# Side-chain swaps in a minibinder against a reactive intermediate/imine deaminase

The surface this binder covers is a mostly helical patch with flanking loops, where acidic side chains sit among aliphatic and small polar ones. It belongs to a reactive intermediate/imine deaminase from Paenibacillaceae, and the 93-residue minibinder meets it with its first two helices.

Target sequence: MTMEIKYGMDELPFAASSQSDSLLFVSGQGGTDPITGKITADDLEGQTILTLENITIILSQSGLTLEDIVKVNIYLKNRSDYEQFNRIYADIIPRPYPARTLIYCDLNFDLLVEIDVIAKLRK

Starting binder: GRRRRAQLVAGVFRRVFRRLRGVESSLASRYSRVLIRLVNRFDHLTAEDAPLEDYARAIEESLEELARFPGPDPEFIAAAREEFAEFIEELAR

Computed backbone of the complex, before any changes:
Amino acid sequence: MTMEIKYGMDELPFAASSQSDSLLFVSGQGGTDPITGKITADDLEGQTILTLENITIILSQSGLTLEDIVKVNIYLKNRSDYEQFNRIYADIIPRPYPARTLIYCDLNFDLLVEIDVIAKLRK
Amino acid sequence: GRRRRAQLVAGVFRRVFRRLRGVESSLASRYSRVLIRLVNRFDHLTAEDAPLEDYARAIEESLEELARFPGPDPEFIAAAREEFAEFIEELAR
């Protein structure tokens, strides 16, 4: 995958995040370089960590941390990755854990995982 | 103010995480976990209107933690230190 492929558009038709009232909605992130759009890890561990890095940066732009997440949606390509994904997730996502949905589905390009989050703005 | 600081924080970590792509994958995963925690510390420091020296201390502690992992990557650590030094200069303006 490269984010350079924009399907005939000058830019992709979505924002990294969108705010409504006291909530911030973060678009689905993958294990991609946010500038080039290229996938930079071949395995689940690398992609999960890169995905969470990207989410962390997007939250930081709004002055938020992973602690501010109230909902996580996870899209996992392979059922066999469930246990490994949970170990990595539990190591990075702080307690108390947010609400979570995880499903298995096909993903764009060679992505093994995609994650979107909803966070609560402070105050 | 806080909005500008938040943008500077996001910027420096975007550059540091990008440099992490050149690090061996097992080590890069360990480094990333430390650096994600540092982002969280920076965001708290920004929310508290903390002085520059608190950011500098957090940076030093994190870089020391990276150096203590087996088989460290001194080129990455040096590059990260340069990025954080530039961040501190920008923050001081």

All structures and outcomes here reflect a computer model's reading of the interface, and none is a lab measurement. Each step is made on the current lead, initially the starting binder, and judged against it. Swaps always refer to binder residues.

## Step 1: H44E

H44, on binder helix 2, rests against target E67 and hydrogen-bonds to it. Glutamate here is predicted to diminish binding. The model finds no reliable placement for the variant. In this background, trading a hydrogen bond for an acid near another acid may be too costly.

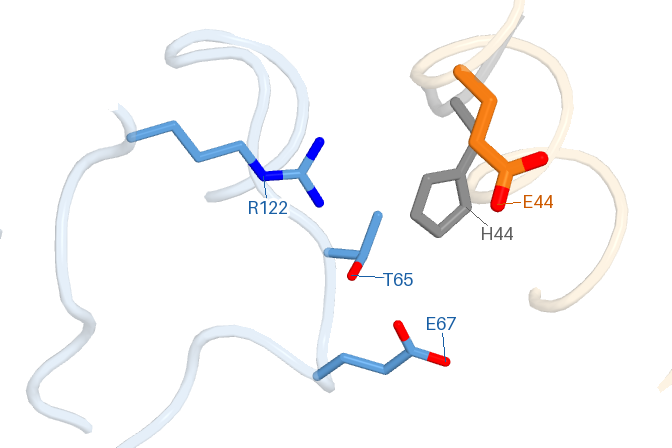
H44E near target T65, E67 and R122, with the old side chain gray, the new one orange and target residues blue. Only one of the repeated predictions is pictured each time, with dashes for its possible hydrogen bonds; the text counts only contacts that most of the models share.

## Step 2: R21H+S32F

R21 on helix 1 touches target T40 and L50 and forms a salt bridge with E53, which also accepts a hydrogen bond from binder S32 on helix 2. The calculation disfavors the pair, and the binding geometry is uncertain. Removing both polar partners of target E53 is a plausible cause, though the blame cannot be divided.

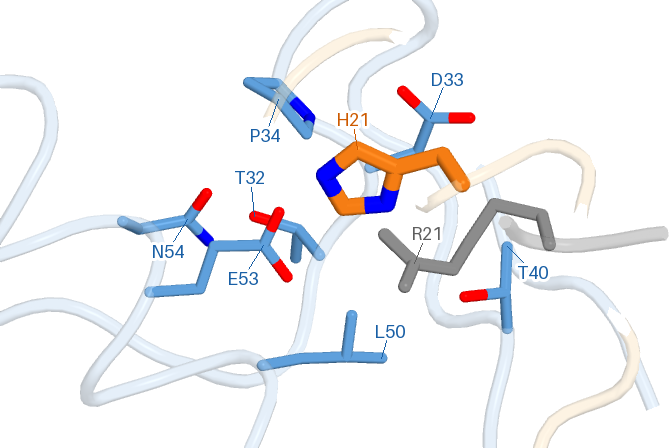
R21H among target D33, T40, L50 and E53.

## Step 3: V39T

V39 on helix 2 lies against target T56. By the model, the threonine variant is less likely to bind. No dependable structure emerges, but since the two side chains are similar in shape, the contact probably prefers a methyl to a hydroxyl.

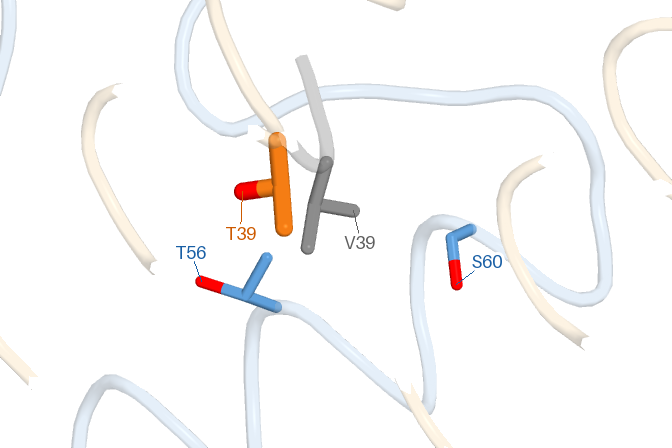
V39T beside target T56 and S60.

## Step 4: H44Y

Tyrosine replaces the histidine that hydrogen-bonds to target E67. The swap is predicted to be harmful. The docking is unresolved, so it is only a guess that the longer ring cannot reproduce that bond.

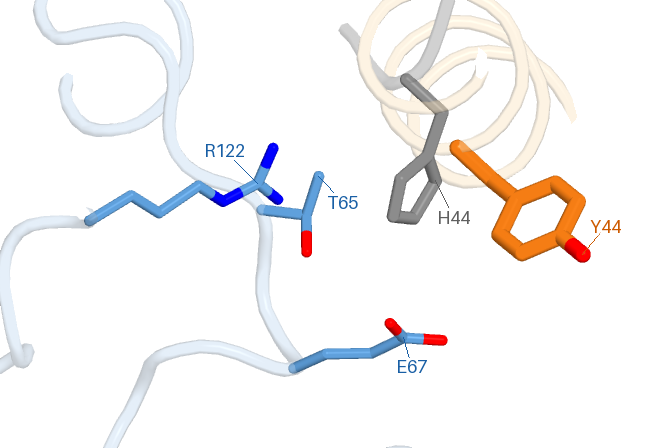
H44Y with target T65, E67 and R122.

## Step 5: A10R

A10 on helix 1 sits against target Q61. Arginine is predicted to destabilize the complex. The model cannot place this binder with confidence, perhaps because a long side chain crowds a spot suited to a methyl group.

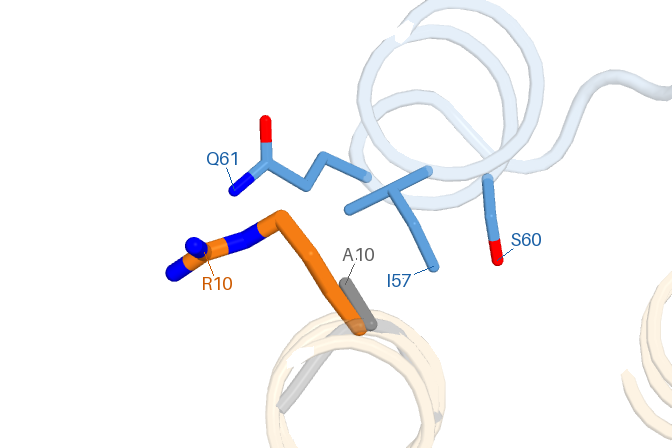
A10R laid onto the earlier design's pose, near target I57, S60 and Q61.

## Step 6: F13A

F13 on helix 1 only grazes target I57. Alanine is predicted to boost binding greatly, and this variant becomes the current lead.

A13 is just as marginal a contact, but binder R14 now reaches target I57, and target T65 meets binder H44 instead of D43. Removing the ring may let the helices settle better, although these modest shifts do not fully explain so large a gain.

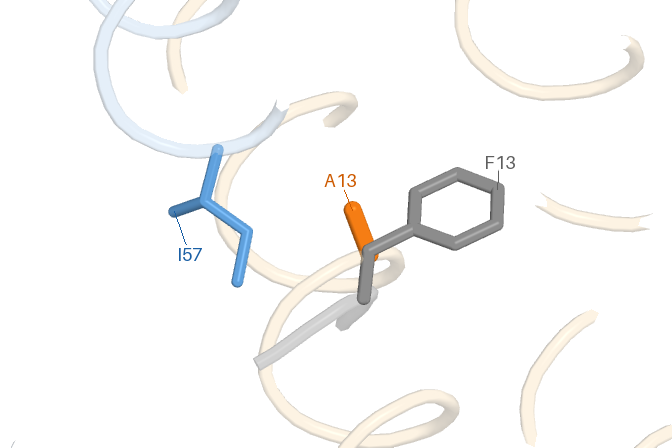
F13A next to target I57.

## Step 7: R21H

This swap changes only the arginine that touches target T40 and L50 and pairs with E53. It is disfavored by the calculation. Histidine gives up those contacts and leans on target D33, probably being too short and too weakly charged to keep the salt bridge.

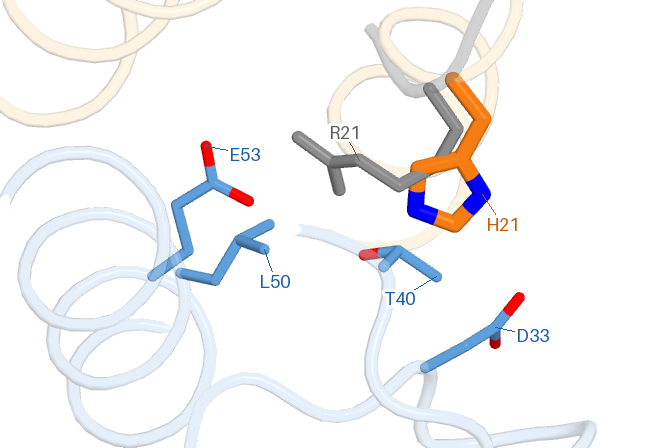
R21H with target D33, T40, L50 and E53.

## Step 8: R3D+F17W

On helix 1, R3 has no lasting target contact, while F17 covers target E53 and I57. The model rates the variant far less likely to bind.

D3 stays free, and W17 keeps the old contacts while hydrogen-bonding to target E53. Binder R21 moves its salt bridge from target E53 to D33, and binder R33 shifts from target I92 to I49. The larger ring may disturb this network, but an effect of the charge reversal cannot be excluded.

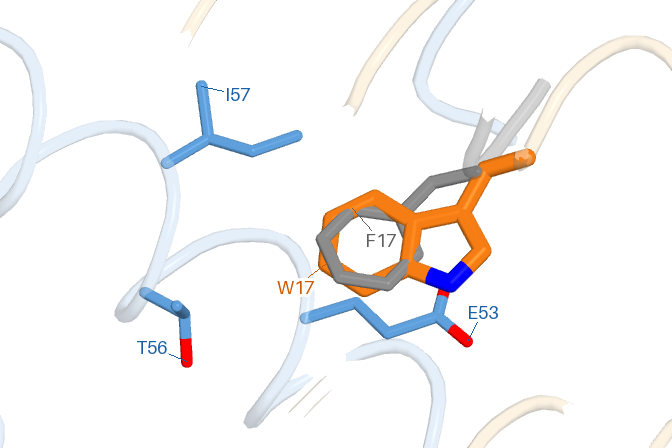
F17W against target E53, T56 and I57.

## Step 9: F17R+S32Y

Both original residues meet target E53, and F17 also contacts target I57. Together the swaps are predicted to diminish binding sharply, leaving no trustworthy arrangement to inspect. Lost aromatic packing, crowding at binder position 32, or both could be responsible.

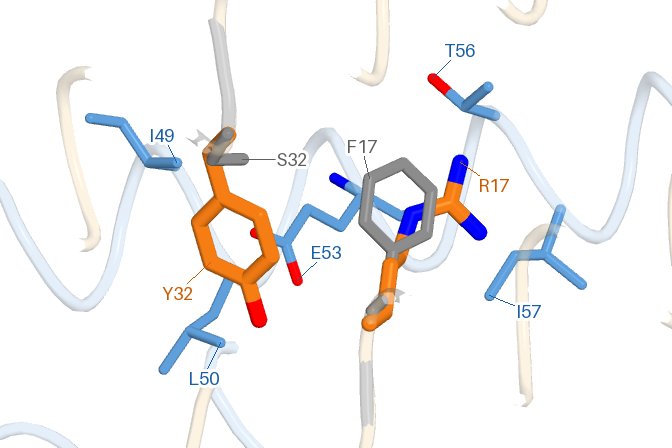
S32Y and F17R laid onto the earlier design's pose, near target I49, E53 and I57.

## Step 10: F17K+N40W

F17 lies over target E53 and I57, while N40 on helix 2 touches target T65 and hydrogen-bonds to the L66 backbone. The calculation strongly disfavors this pair and yields no clear binding mode. Lysine may be a poor substitute for a flat ring, and tryptophan may overfill the space by the loop, but neither swap is tested alone.

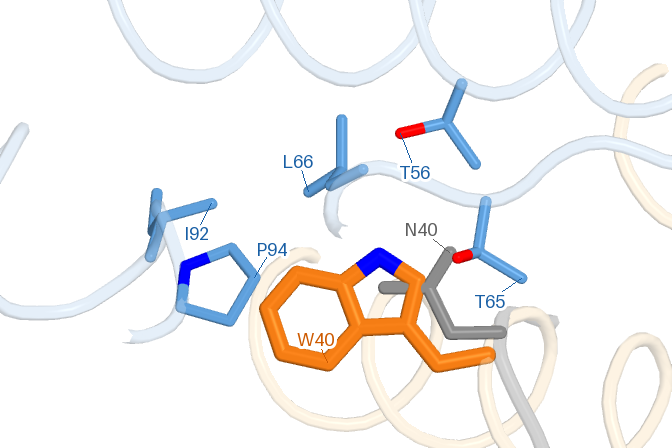
N40W laid onto the earlier design's pose, near target T56, T65, L66 and I92.

## Step 11: D43V

D43 on helix 2 hydrogen-bonds to target S60 and touches G63. Valine is predicted to stabilize the complex and is carried forward with F13A.

V43 nestles against target S60, G63, L64 and T65. Binder Q7 and N40 lose hydrogen bonds to the target backbone, and binder A10 loses contact with target S60. A compact nonpolar group that fits the loop without burying a charge seems to outweigh those losses.

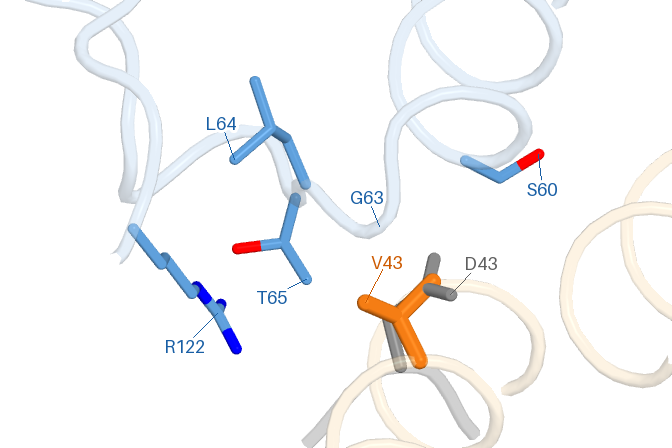
D43V with target S60, G63, L64 and T65.

## Step 12: R14K+R33P

R14 on helix 1 touches target I57. Binder R33, on helix 2, forms salt bridges with target E45 and D91 and lies against I92. The pair is predicted to be harmless but no improvement, so the current lead stays.

K14 keeps the contact with target I57, and P33 the one with I92. The salt bridges disappear, suggesting that they contribute little overall, as is common for ion pairs exposed to water.

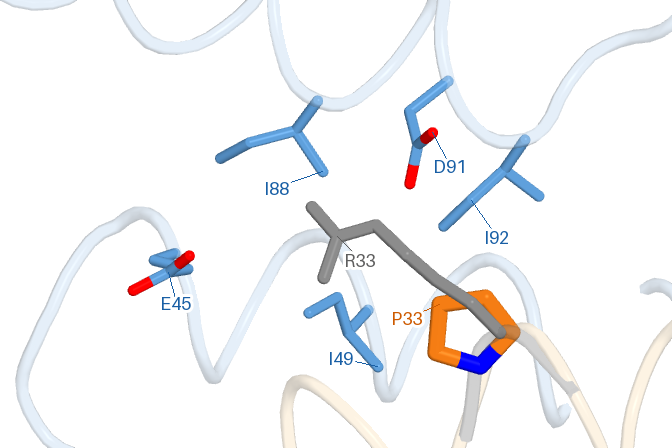
R33P near target E45, D91 and I92.

## Step 13: S32V

The S32 hydroxyl hydrogen-bonds to target E53. With valine, the design is less likely to bind, by the model.

V32 touches target I49 and E53 but cannot make that bond. Binder S29 gains a hydrogen bond to target E45, while binder R33 loses target E45 and I92, and binder I36 loses target L52. The added bulk probably displaces this stretch of helix.

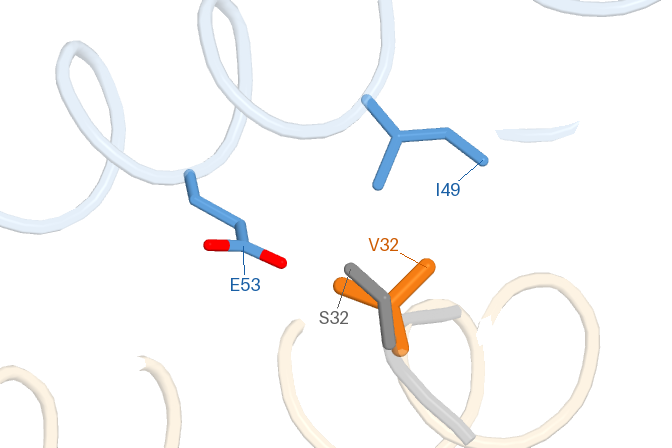
S32V beside target I49 and E53.

## Step 14: V9T

V9 on helix 1 just brushes target S60. Predicted binding is essentially unchanged, and the swap is not kept. T9 remains peripheral, which may explain the tolerance. Elsewhere, binder S32 gains packing against target E53, and binder R33 loses its packing against target D91.

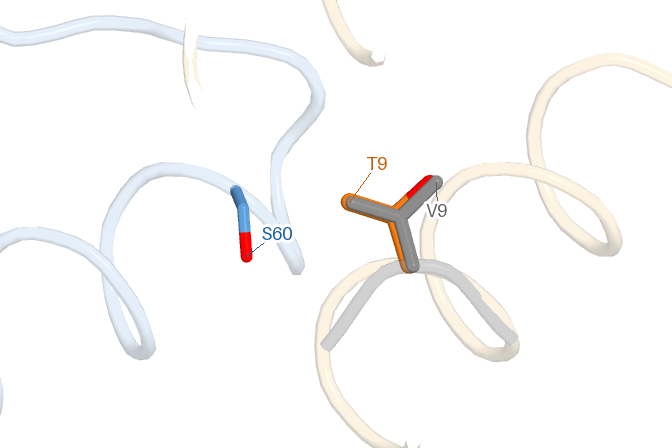
V9T near target S60.

## Step 15: R14S

Serine replaces the arginine resting on target I57. The calculation is indifferent, and the current lead stands. S14 hardly reaches that isoleucine, so the arginine contact gained in step 6 is unlikely to explain that improvement.

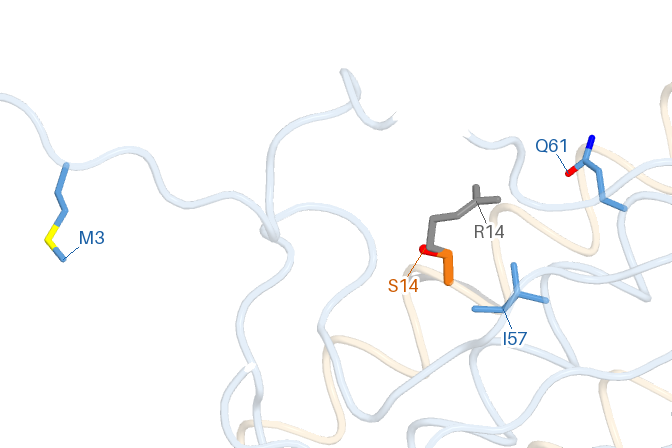
R14S with target M3, I57 and Q61.

## Step 16: S32Y

Here the serine bonded to target E53 becomes tyrosine, with no other swap. This is predicted to be very harmful.

Y32 hydrogen-bonds to the backbone of target I49, L52 and E53, contacts those residues and I92, and binder H44 gains a bond to target R122. Yet binder R33 and I36 lose the same contacts as with valine. A large side chain can apparently collect contacts of its own while spoiling the fit around it.

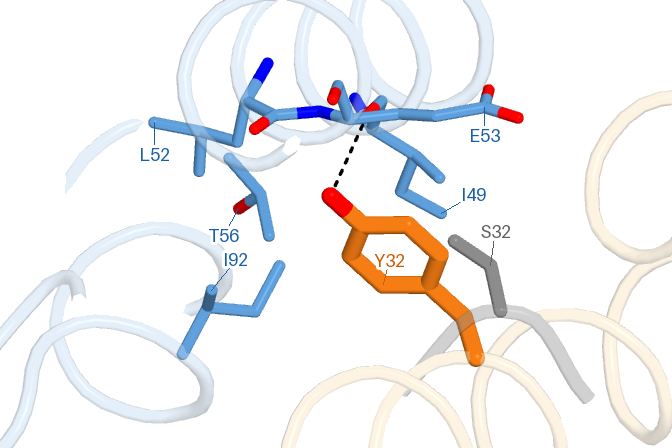
S32Y among target I49, L52, E53 and I92.

## Step 17: A6N+H44E

A6 on helix 1 skims target S60 and Q61, while H44 touches target T65 and hydrogen-bonds to E67. The calculation favors the pair, and both swaps join the current lead.

N6 makes only glancing contact with target residues S60 through G63. E44 still touches target T65 and forms a salt bridge with R122, despite the nearby negative charge of E67. H44E alone is disfavored in step 1, so either A6N supplies the gain or the altered background lets glutamate profit from that bridge; both may contribute.

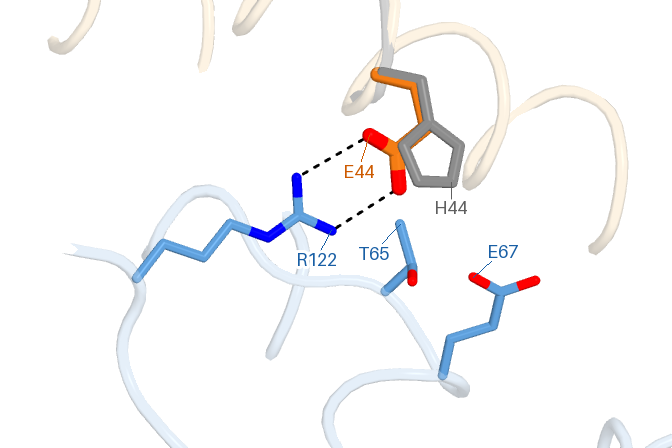
H44E with target T65, E67 and R122.

## Step 18: V43M

V43 fits against target S60, G63, L64 and T65. Methionine is predicted to destabilize the complex severely. It loses target L64, and binder E44 comes off target T65, although binder N40 regains its bond to the target L66 backbone. The loop seems to suit a short, branched shape, with hydrophobicity alone being insufficient.

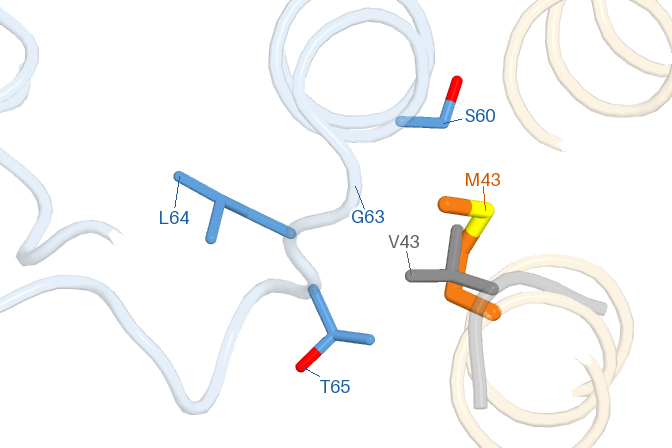
V43M against target S60, G63, L64 and T65.

## Step 19: R3H

R3, near the start of helix 1, has no consistent partner on the target. Histidine is predicted to be neutral and is not retained. It finds no steady partner either, which likely explains the result.

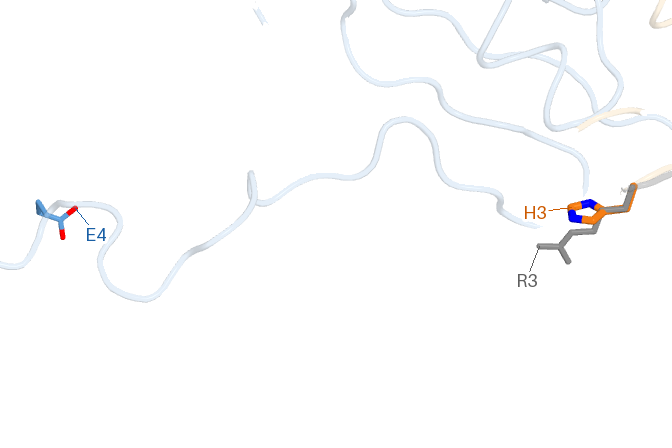
R3H near target E4.

## The final design: A6N+F13A+D43V+H44E

The best design overall comes from step 17. By the model, it is far more likely to bind than the starting binder, and its interface is predicted with confidence.

Final binder: GRRRRNQLVAGVARRVFRRLRGVESSLASRYSRVLIRLVNRFVELTAEDAPLEDYARAIEESLEELARFPGPDPEFIAAAREEFAEFIEELAR

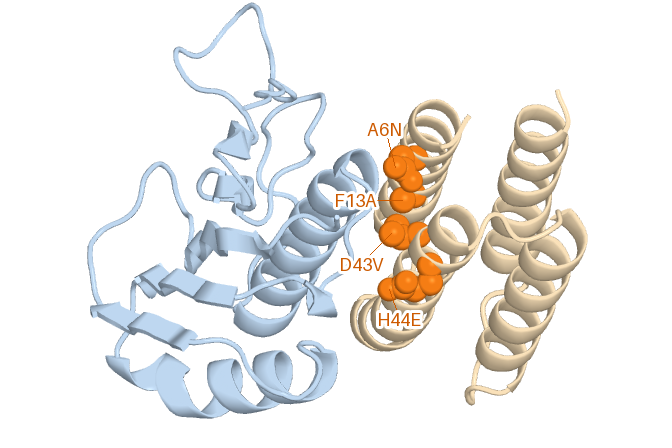
The whole final complex, with the target pale blue, the binder pale orange and side chains that differ from the start as orange spheres.

## What this target wants from a binder

Around target E53, the predictions favor a small hydrogen-bonding serine at binder position 32 and arginine over histidine at 21, although the R21 salt bridge is absent from the final model. They also favor keeping F17 over target E53 and I57, with the caveat that it is only ever changed alongside another residue. Along helix 2, they prefer compact valines at 39, against target T56, and at 43, against the target's G63 to T65 loop. Binder R18 and I36 also contact the target but are untested.

On helix 1, the model prefers alanine to arginine at 10 and to phenylalanine at 13. Binder E44, facing target R122, is favored only together with N6 in the later background. Binder positions 3, 9, 14 and 33 each tolerate at least one substitution. The predictions argue most strongly against bulk at 13 and 32 and a long side chain at 43, even where a larger residue brings new contacts.